# Reading an antibody interface, side chain by side chain

The target is a plasmid stabilization protein from Alphaproteobacteria, possibly a single domain of it. The site is mostly helical and mixes hydrophobic side chains with charged ones.

Target sequence: MTTPLPVIITPNAADDLTASWTYLRDRNPRAADEWLAGIRDTILDLGTMPEAHPIAPESREFDLAVRRALYGKATRWRIYFAVIDGAVRVLHVRHGRRSDWQP

Starting antibody Fv: VH: EVQLVQSGAEVKKPGESLKISCKGSGYTFTKYLLGWVRQMPGKGLEWMGDIVVEWGVKVYSEKFKVQVTISADKSISTAYLQWSSLKASDTAMYYCARGPSPDIRHLSEYYAYWGQGTLVTVSS VL: DIVMTQTPLSLSVTPGQPASISCRSSQSLLDSKGDNLLHWYLQKPGQSPQLLIYKASNRASGVPDRFSGSGSGTDFTLKISRVEAEDVGVYYCSQYRGSPRTFGQGTKVEIK

The predicted pose of the binder on its target:
């Protein structure tokens, strides 16, 4: 039995979450809180078997195994992360089907 | 039990910087939302912004978003409200307040606990 | 912004008599789950605000049952069945149905 890795939100990911949460709160604050709860659960779960998540296609352009997890209805939210120094580091959170993120 | 203890009163001059604090105890600090509320002398309450402490995720009132910075230091259970350059119109009482529940589905519904307030006086 | 309008702005009450404060919002505060996202705070003289009522009608822990809240949609009322000296202060309604959070102007309650 292994202890889940710690999960760290990078400044860029915090900015992404802030922008998304602000957008959602403008429409419906209660629904935004529910969204935050769901994405938080998904993010924390990354600490358990993080390498079971697929490597994002973009990671081949970097010396870093960037992985992707999905959240939400129709999997509209993408969570990009990597395992660095024994921790899961969440790099970005993006909305939309086909938007590629930039490092 | 649950306590939000704010830093002491400040007397400042226009143009000076300031960082005031709100220390939470009696609960798991990182699991709750904290907000900041301004009360100008003789006036009502104005929401300034909130922070989800666990991840540093924050939202500002449009009125305040370029005037202040909200932050937290999880290691000492403390949230901050910060000005880079104070104005006389920043003279007010500032309260921190905590959301009702560690359940993020109810995170920001209302403020269940309030700090004692920090009086900031900005005058020449 | 959702504007919260309180009436009266000031209220002078004989001890033991009832008091009633109205709060009207510029938009409905009823959400899709059937909750009215309207809250009441009391700020006693020299003190910070404290929660009295949440979601229109629920008393916060430790709040005496002489305080009650009612209303739905855009029209809400806080009632104090028998005003006591410790009830003096400024009462604020507040909403977070829509961003930003907003507060009413406050109703100052005094003893006659």
């Amino acid at each position: 039995m292994t202890t889940p890795l710690p999960v760290i939100i990078t400044p860029n990911a915090a900015d992404d979450l802030t922008a998304s949460w602000t957008y959602l709160r403008d429409r419906n604050p209660r629904a935004a809180d529910e969204w935050l709860a769901g994405i938080r659960d998904t993010i924390l779960d990354l600490g358990t078997m993080p390498e079971a998540h697929p490597i994002a296609p973009e990671s081949r352009e970097f010396d870093l195994a960037v992985r992707r997890a999905l959240y939400g209805k129709a999997t509209r939210w993408r969570i990009y992360f990597a395992v660095i120094d024994g921790a899961v580091r969440v790099l970005h959170v993006r909305h939309g089907r086909r938007s590629d993120w930039q490092p | 039990e649950v306590q939000l203890v704010q830093s002491g009163a400040e007397v400042k001059k226009p143009g000076e910087s300031l960082k005031i604090s709100c220390k939470g105890s009696g609960y798991t600090f990182t699991k709750y939302l904290l907000g900041w509320v301004r009360q100008m002398p003789g006036k009502g309450l104005e929401w300034m912004g909130d922070i989800v402490v666990e991840w540093g995720v924050k939202v500002y009132s449009e009125k305040f978003k370029v005037q202040v910075t909200i932050s937290a230091d999880k290691s000492i259970s403390t949230a901050y409200l910060q000005w880079s350059s104070l104005k006389a119109s920043d003279t007010a009482m500032y309260y921190c307040a905590r959301g009702p529940s560690p359940d993020i589905r109810h995170l920001s519904e209302y403020y269940a606990y309030w700090g004692q307030g920090t009086l900031v006086t900005v005058s020449s | 912004d959702i504007v919260m309008t309180q009436t009266p702005l000031s209220l002078s009450v004989t001890p033991g008599q009832p008091a009633s404060i109205s709060c009207r919002s510029s938009q409905s505060l009823l959400d899709s789950k059937g909750d009215n996202l309207l809250h009441w705070y009391l700020q006693k003289p020299g003190q910070s605000p404290q929660l009295l009522i949440y979601k229109a009608s629920n008393r916060a822990s430790g709040v005496p049952d002489r305080f009650s809240g009612s209303g739905s949609g855009t029209d809400f009322t806080l009632k104090i069945s028998r005003v006591e000296a410790e009830d003096v202060g400024v009462y604020y309604c507040s909403q977070y149905r829509g961003s930003p959070r907003t507060f009413g102007q406050g109703t100052k309650v005094e003893i006659k």

Residues are numbered sequentially along each chain, not by an antibody scheme. All structures and effects here come from computation, not from experiment.

## 1. Heavy-chain R105Y and light-chain Y96M

Heavy-chain Arg105 rests against target Glu34 and Ala37, while light-chain Tyr96 touches target Pro29 and hydrogen-bonds to Arg25. What happens with tyrosine and methionine in their respective places?

Result: Computed binding goes down sharply, and no reliable pose emerges. Methionine cannot supply tyrosine's hydroxyl, but either change could be responsible.

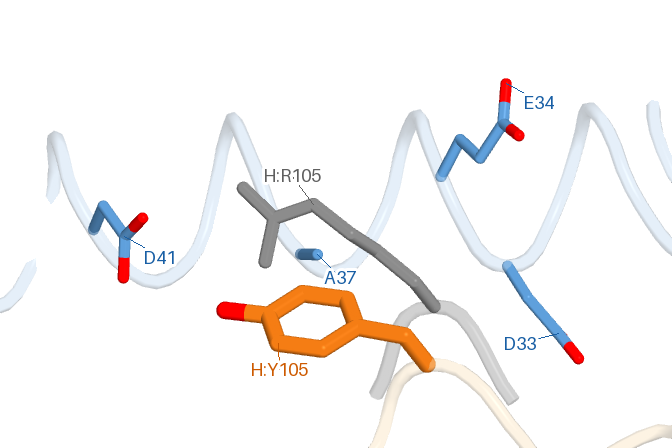
Heavy-chain R105Y laid onto the earlier pose, with the old side chain gray, the new one orange and target residues, including Glu34 and Ala37, blue. Here and below, any dashes link polar atoms that lie close in one sampled model; some don't hold up in repeat predictions, and the text doesn't count them.

## 2. Heavy-chain E54Y and V59Q

Heavy-chain Glu54 forms a salt bridge with target Arg40, and heavy-chain Val59 meets target Thr22 and Arg25. How do tyrosine and glutamine compare?

Result: Predicted affinity is far lower, and the variant cannot be placed with confidence. The lost charge, the added polarity at position 59, or both may matter.

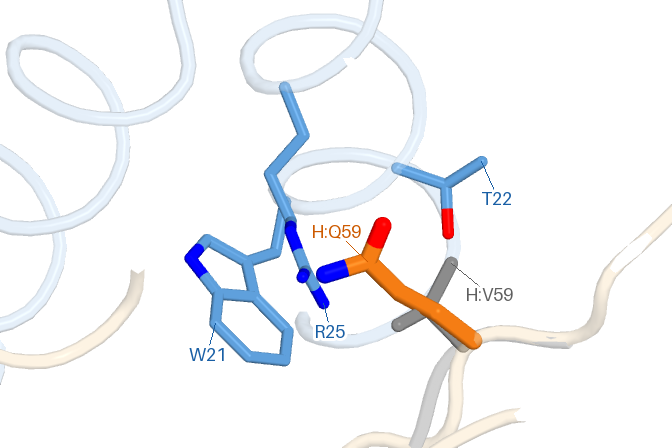
Heavy-chain V59Q overlaid on the earlier pose, near target Trp21, Thr22 and Arg25.

## 3. Light-chain D35S

Light-chain Asp35 lies against target Arg30 in a salt bridge. What does a neutral serine do here?

Result: Predicted binding is about the same, so the start remains the running best. Serine makes no lasting target contact, which suggests this bridge is dispensable, perhaps because other binder carboxylates also meet Arg30.

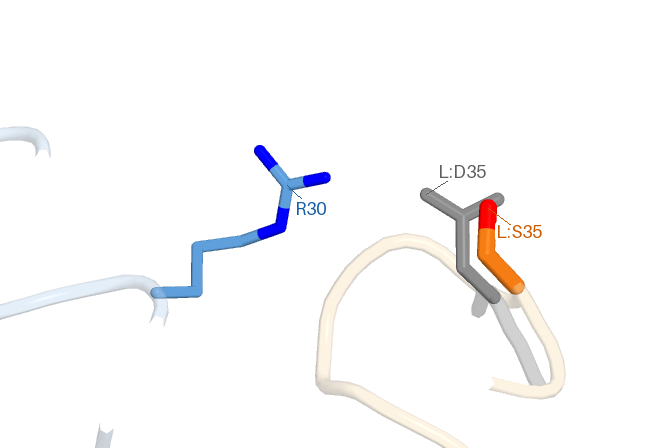
Light-chain D35S beside target Arg30.

## 4. Heavy-chain E54D

Heavy-chain Glu54 pairs with target Arg40. Does shortening it by one carbon matter?

Result: Computed binding holds roughly steady, and the change is not kept. Aspartate forms the same salt bridge, so either length appears to serve.

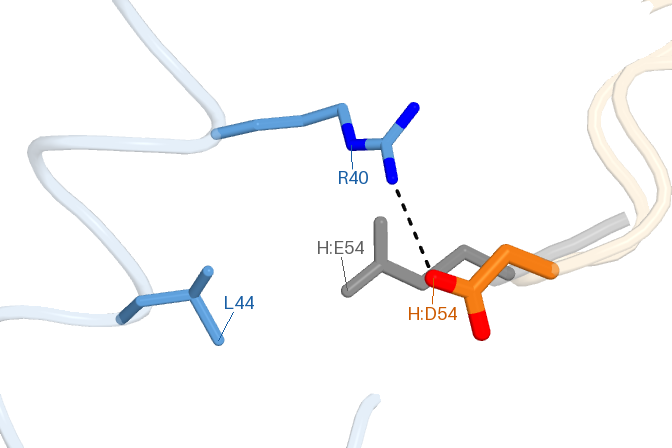
Heavy-chain E54D with target Arg40 and Leu44.

## 5. Heavy-chain K31E

Heavy-chain Lys31 has no persistent contact with the target. What follows from reversing its charge?

Result: Predicted affinity is higher, and this variant becomes the running best. Glutamate makes no persistent contact either, so contacts do not explain the gain. Longer-range attraction to the site's arginines is one possibility.

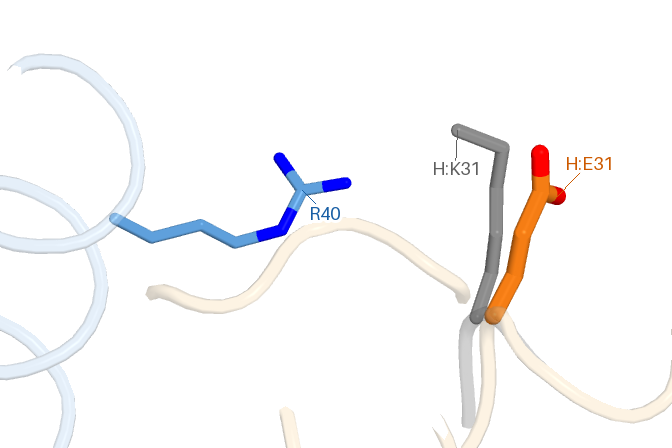
Heavy-chain K31E shown with target Arg40.

## 6. Heavy-chain V59Y

In the running best, heavy-chain Val59 touches target Trp21 and Arg25. How does a much larger tyrosine fare?

Result: Predicted affinity is essentially unchanged, and valine stays. Tyrosine keeps those contacts, reaches target Thr22 and hydrogen-bonds to Asp26, while light-chain Ser99 gains a hydrogen bond to the target's Arg25 backbone. The cost of stripping water from polar groups may offset these additions.

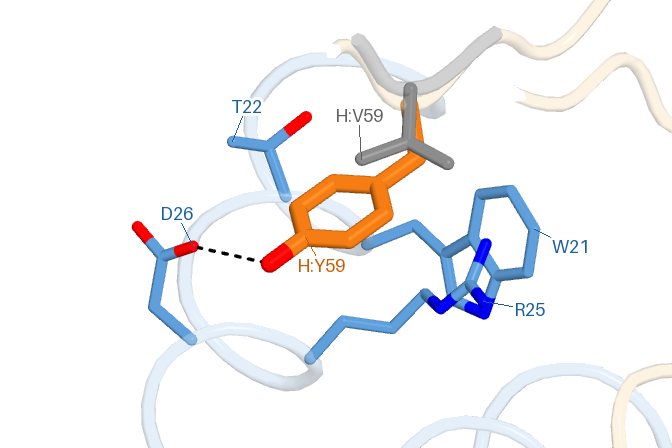
Heavy-chain V59Y among target Trp21, Thr22, Arg25 and Asp26.

## 7. Heavy-chain V52F and V57Y

Heavy-chain Val52 and Val57 both sit against target Trp21, and Val57 also covers target Leu17 and Thr18. What if both become aromatic?

Result: Predicted binding is weaker. Both rings touch Trp21, but heavy-chain Tyr57 trades Leu17 and Thr18 for target Thr22 and a hydrogen bond to Arg25. Heavy-chain Lys58 loses its backbone hydrogen bond to Thr18, and heavy-chain Val59 leaves Trp21 and Arg25. The combined bulk probably displaces this loop.

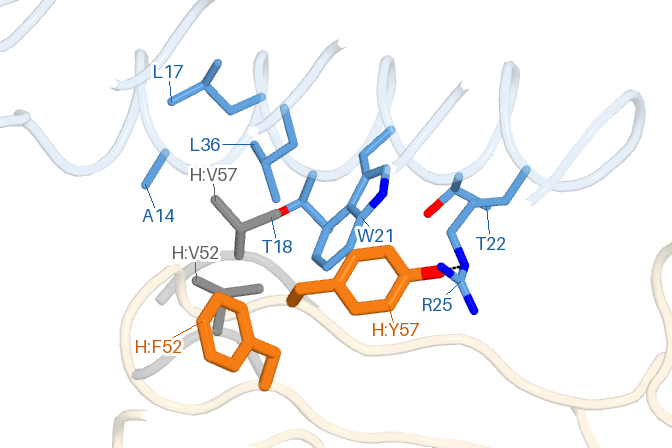
Heavy-chain V52F and V57Y with target Leu17, Thr18, Trp21, Thr22 and Arg25.

## 8. Heavy-chain V57N

Heavy-chain Val57 nestles among target Leu17, Thr18 and Trp21. What is the effect of asparagine, similar in size but polar?

Result: Computed binding goes down steeply, leaving no dependable pose. This single change suggests that the patch needs a nonpolar partner, since burying an amide without hydrogen bonds is costly.

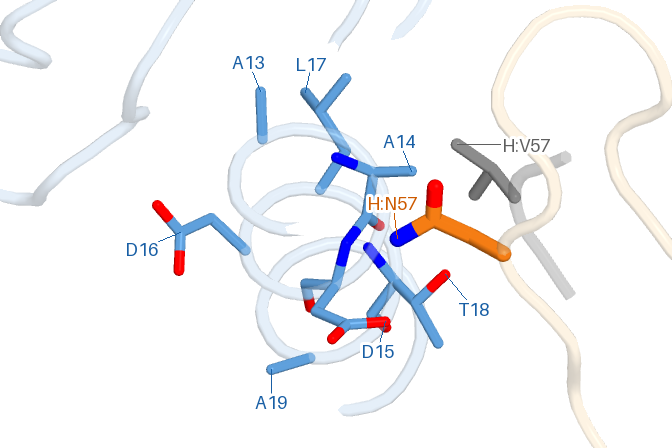
Heavy-chain V57N placed on the earlier pose, near target Ala14, Leu17 and Thr18.

## 9. Heavy-chain V57G and S108N

Heavy-chain Val57 covers that same patch, while heavy-chain Ser108 hydrogen-bonds to target Asp33 through both backbone and side chain. What do glycine and asparagine bring?

Result: The variant has much weaker predicted binding and no trustworthy pose. Removing valine's hydrophobic surface is a plausible cause, though S108N may contribute.

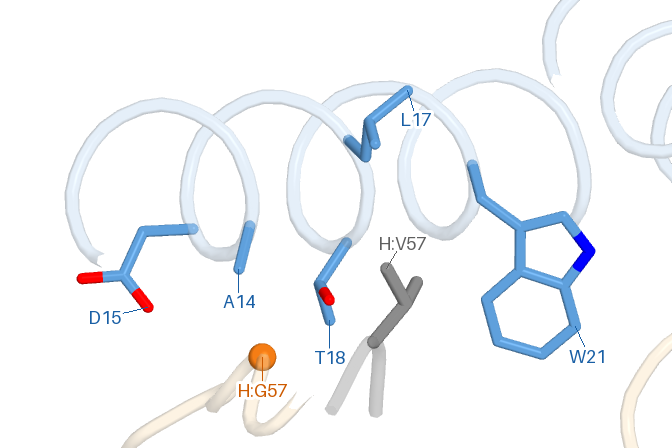
Heavy-chain V57G facing target Leu17, Thr18 and Trp21.

## 10. Heavy-chain V53P and light-chain S99D

Heavy-chain Val53 makes no regular target contact, and light-chain Ser99 only grazes target Arg25, Asp26 and Pro29. How does the design respond to proline and aspartate?

Result: Computed binding goes up, and both changes join K31E in the running best. Light-chain Asp99 lies against Arg25 and forms a salt bridge, a likely source of the gain. Heavy-chain Pro53 has no regular target contact but might stiffen its loop, and this variant cannot separate the two effects.

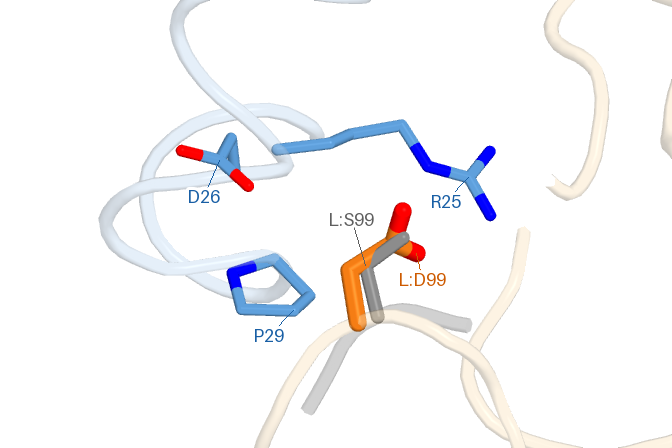
Light-chain S99D with target Arg25, Asp26 and Pro29.

## 11. Light-chain D99E

Light-chain Asp99 now pairs with target Arg25. Does a longer acid make a difference?

Result: Predicted binding stays about level, and aspartate is retained. Glutamate preserves the bridge and also touches target Asp26, so charge seems to matter more than reach.

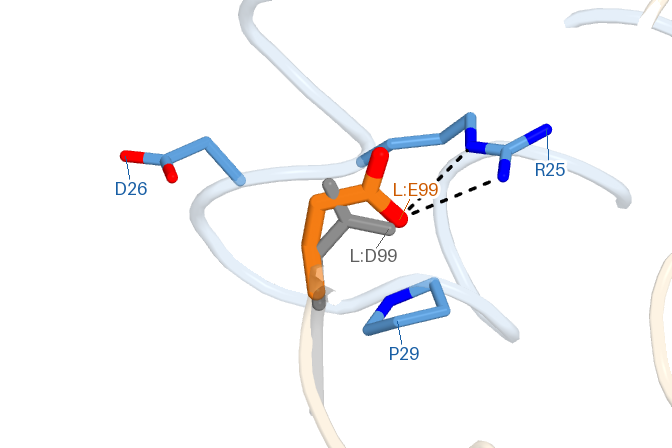
Light-chain D99E beside target Arg25, Asp26 and Pro29.

## 12. Light-chain D35G

Light-chain Asp35 still bridges to target Arg30. What happens when glycine replaces it?

Result: Predicted affinity is lower. Glycine has no stable target contact, and light-chain Lys33 loses its salt bridge to target Glu34. Serine gives up the Arg30 bridge without penalty in an earlier background, so glycine's flexibility may be the trouble here.

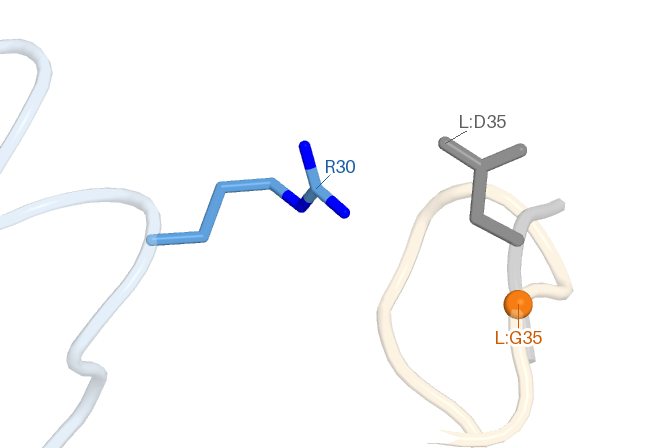
Light-chain D35G near target Arg30.

## 13. Heavy-chain L33N and light-chain R97Y

Heavy-chain Leu33 leans on target Trp21, while light-chain Arg97 just brushes target Asn28 and Pro29. Where do asparagine and tyrosine take the design?

Result: Predicted binding is far weaker. Heavy-chain Asn33 scarcely reaches Trp21, and light-chain Tyr97 only skims Pro29. Lost hydrophobic cover on Trp21 seems the likelier cause, although neither change is tested alone.

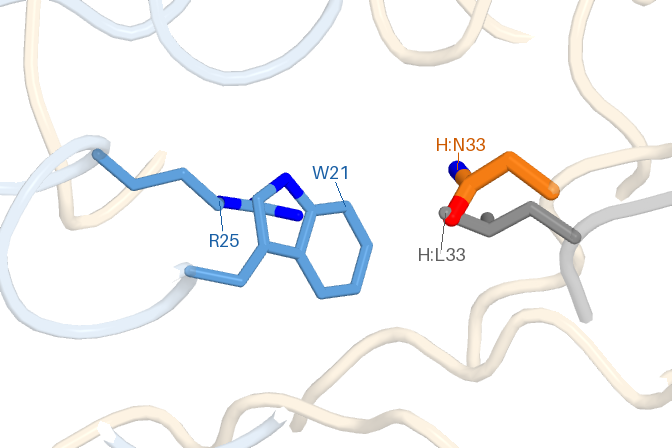
Heavy-chain L33N with target Trp21 and Arg25.

## 14. Heavy-chain V59Q and light-chain K55E

Heavy-chain Val59 now contacts target Trp21, Thr22 and Arg25, and light-chain Lys55 sits near the similarly charged target Arg30. What comes of glutamine and glutamate here?

Result: Computed binding goes down a long way. Light-chain Glu55 gains a salt bridge to Arg30, but heavy-chain Gln59 loses touch with Trp21. That loss may outweigh the bridge; both variants containing V59Q fare badly, though each carries a second change.

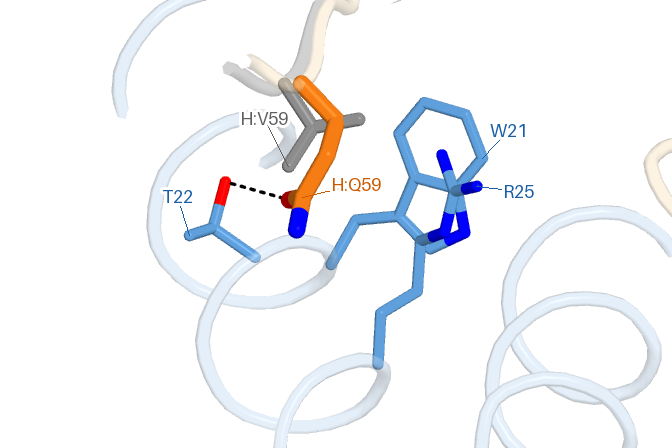
Heavy-chain V59Q beside target Trp21, Thr22 and Arg25.

## 15. Heavy-chain V59T and light-chain D99S

Heavy-chain Val59 meets the same three target residues, and light-chain Asp99 bridges to target Arg25. What if both positions carry small hydroxyl side chains?

Result: The pair gives lower predicted affinity. Heavy-chain Thr59 touches target Trp21 and Thr22 and hydrogen-bonds to Arg25, while light-chain Ser99 makes only glancing contacts. This fits a useful role for the lost salt bridge, though threonine may also carry a cost.

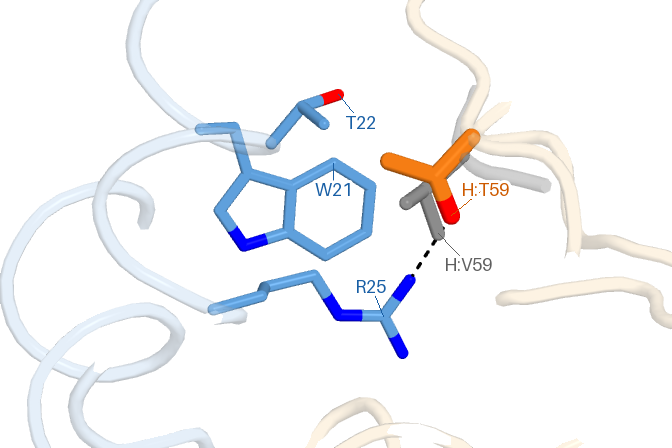
Heavy-chain V59T against target Trp21, Thr22 and Arg25.

## 16. Heavy-chain I104W

Heavy-chain Ile104 touches target Leu36, Ala37 and Arg40 in the starting design, but has no consistent contact in the running best. What does tryptophan do?

Result: Predicted binding is stronger, and the change is kept. Tryptophan reaches all three residues, while heavy-chain Trp55 gains target Leu36 and Ile39 and gives up Leu44. The broad ring probably fills space along the helix that isoleucine leaves open.

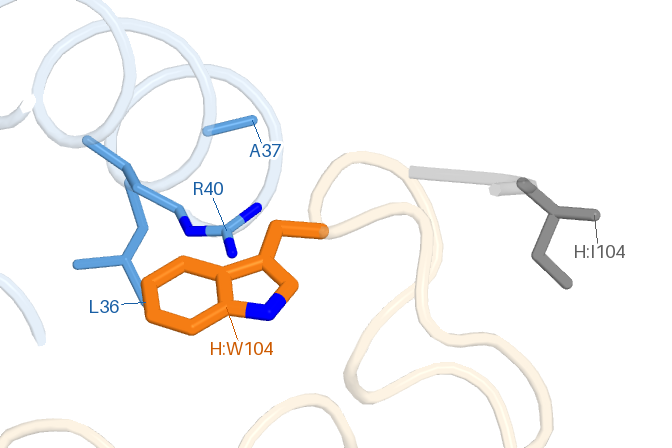
Heavy-chain I104W, with the old binder laid onto the new pose, beside target Leu36, Ala37 and Arg40.

## What the predictions favor

The best design overall carries heavy-chain K31E, V53P and I104W with light-chain S99D. Its predicted binding is far stronger than the start's, and its interface is modelled with confidence.

Final sequence: VH: EVQLVQSGAEVKKPGESLKISCKGSGYTFTEYLLGWVRQMPGKGLEWMGDIVPEWGVKVYSEKFKVQVTISADKSISTAYLQWSSLKASDTAMYYCARGPSPDWRHLSEYYAYWGQGTLVTVSS VL: DIVMTQTPLSLSVTPGQPASISCRSSQSLLDSKGDNLLHWYLQKPGQSPQLLIYKASNRASGVPDRFSGSGSGTDFTLKISRVEAEDVGVYYCSQYRGDPRTFGQGTKVEIK

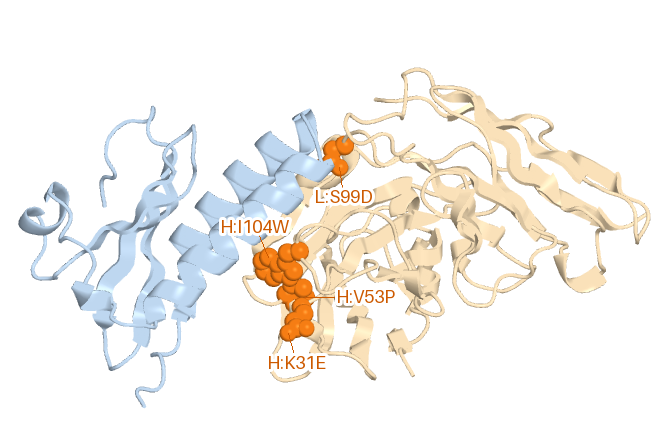
The whole final complex, with the target pale blue, the binder pale orange and side chains that differ from the start as orange spheres.

The predictions favor compact hydrophobic side chains around target Trp21, supplied by heavy-chain Leu33, Val52, Val57 and Val59, with tyrosine tolerated at 59. Large aromatics, heavy-chain Trp55 and Trp104, suit the surface around target Leu36 and Arg40.

Acids meet the target's arginines: heavy-chain Asp50 and light-chain Asp99 (or glutamate) pair with Arg25, and light-chain Asp31 and Asp35 with Arg30. Heavy-chain position 31 also favors glutamate over lysine. Hydrogen bonds link the heavy-chain Lys58 backbone to target Thr18, heavy-chain Ser108 to target Asp33, and light-chain Tyr96 to target Arg25.

The predictions argue against asparagine at heavy-chain 57, glycine at light-chain 35, and aromatics at heavy-chain 52 and 57 together. Less directly, they discourage amides at heavy-chain 33 and 59. An added salt bridge or hydrogen bond seems a poor trade for disturbing the packing around target Trp21.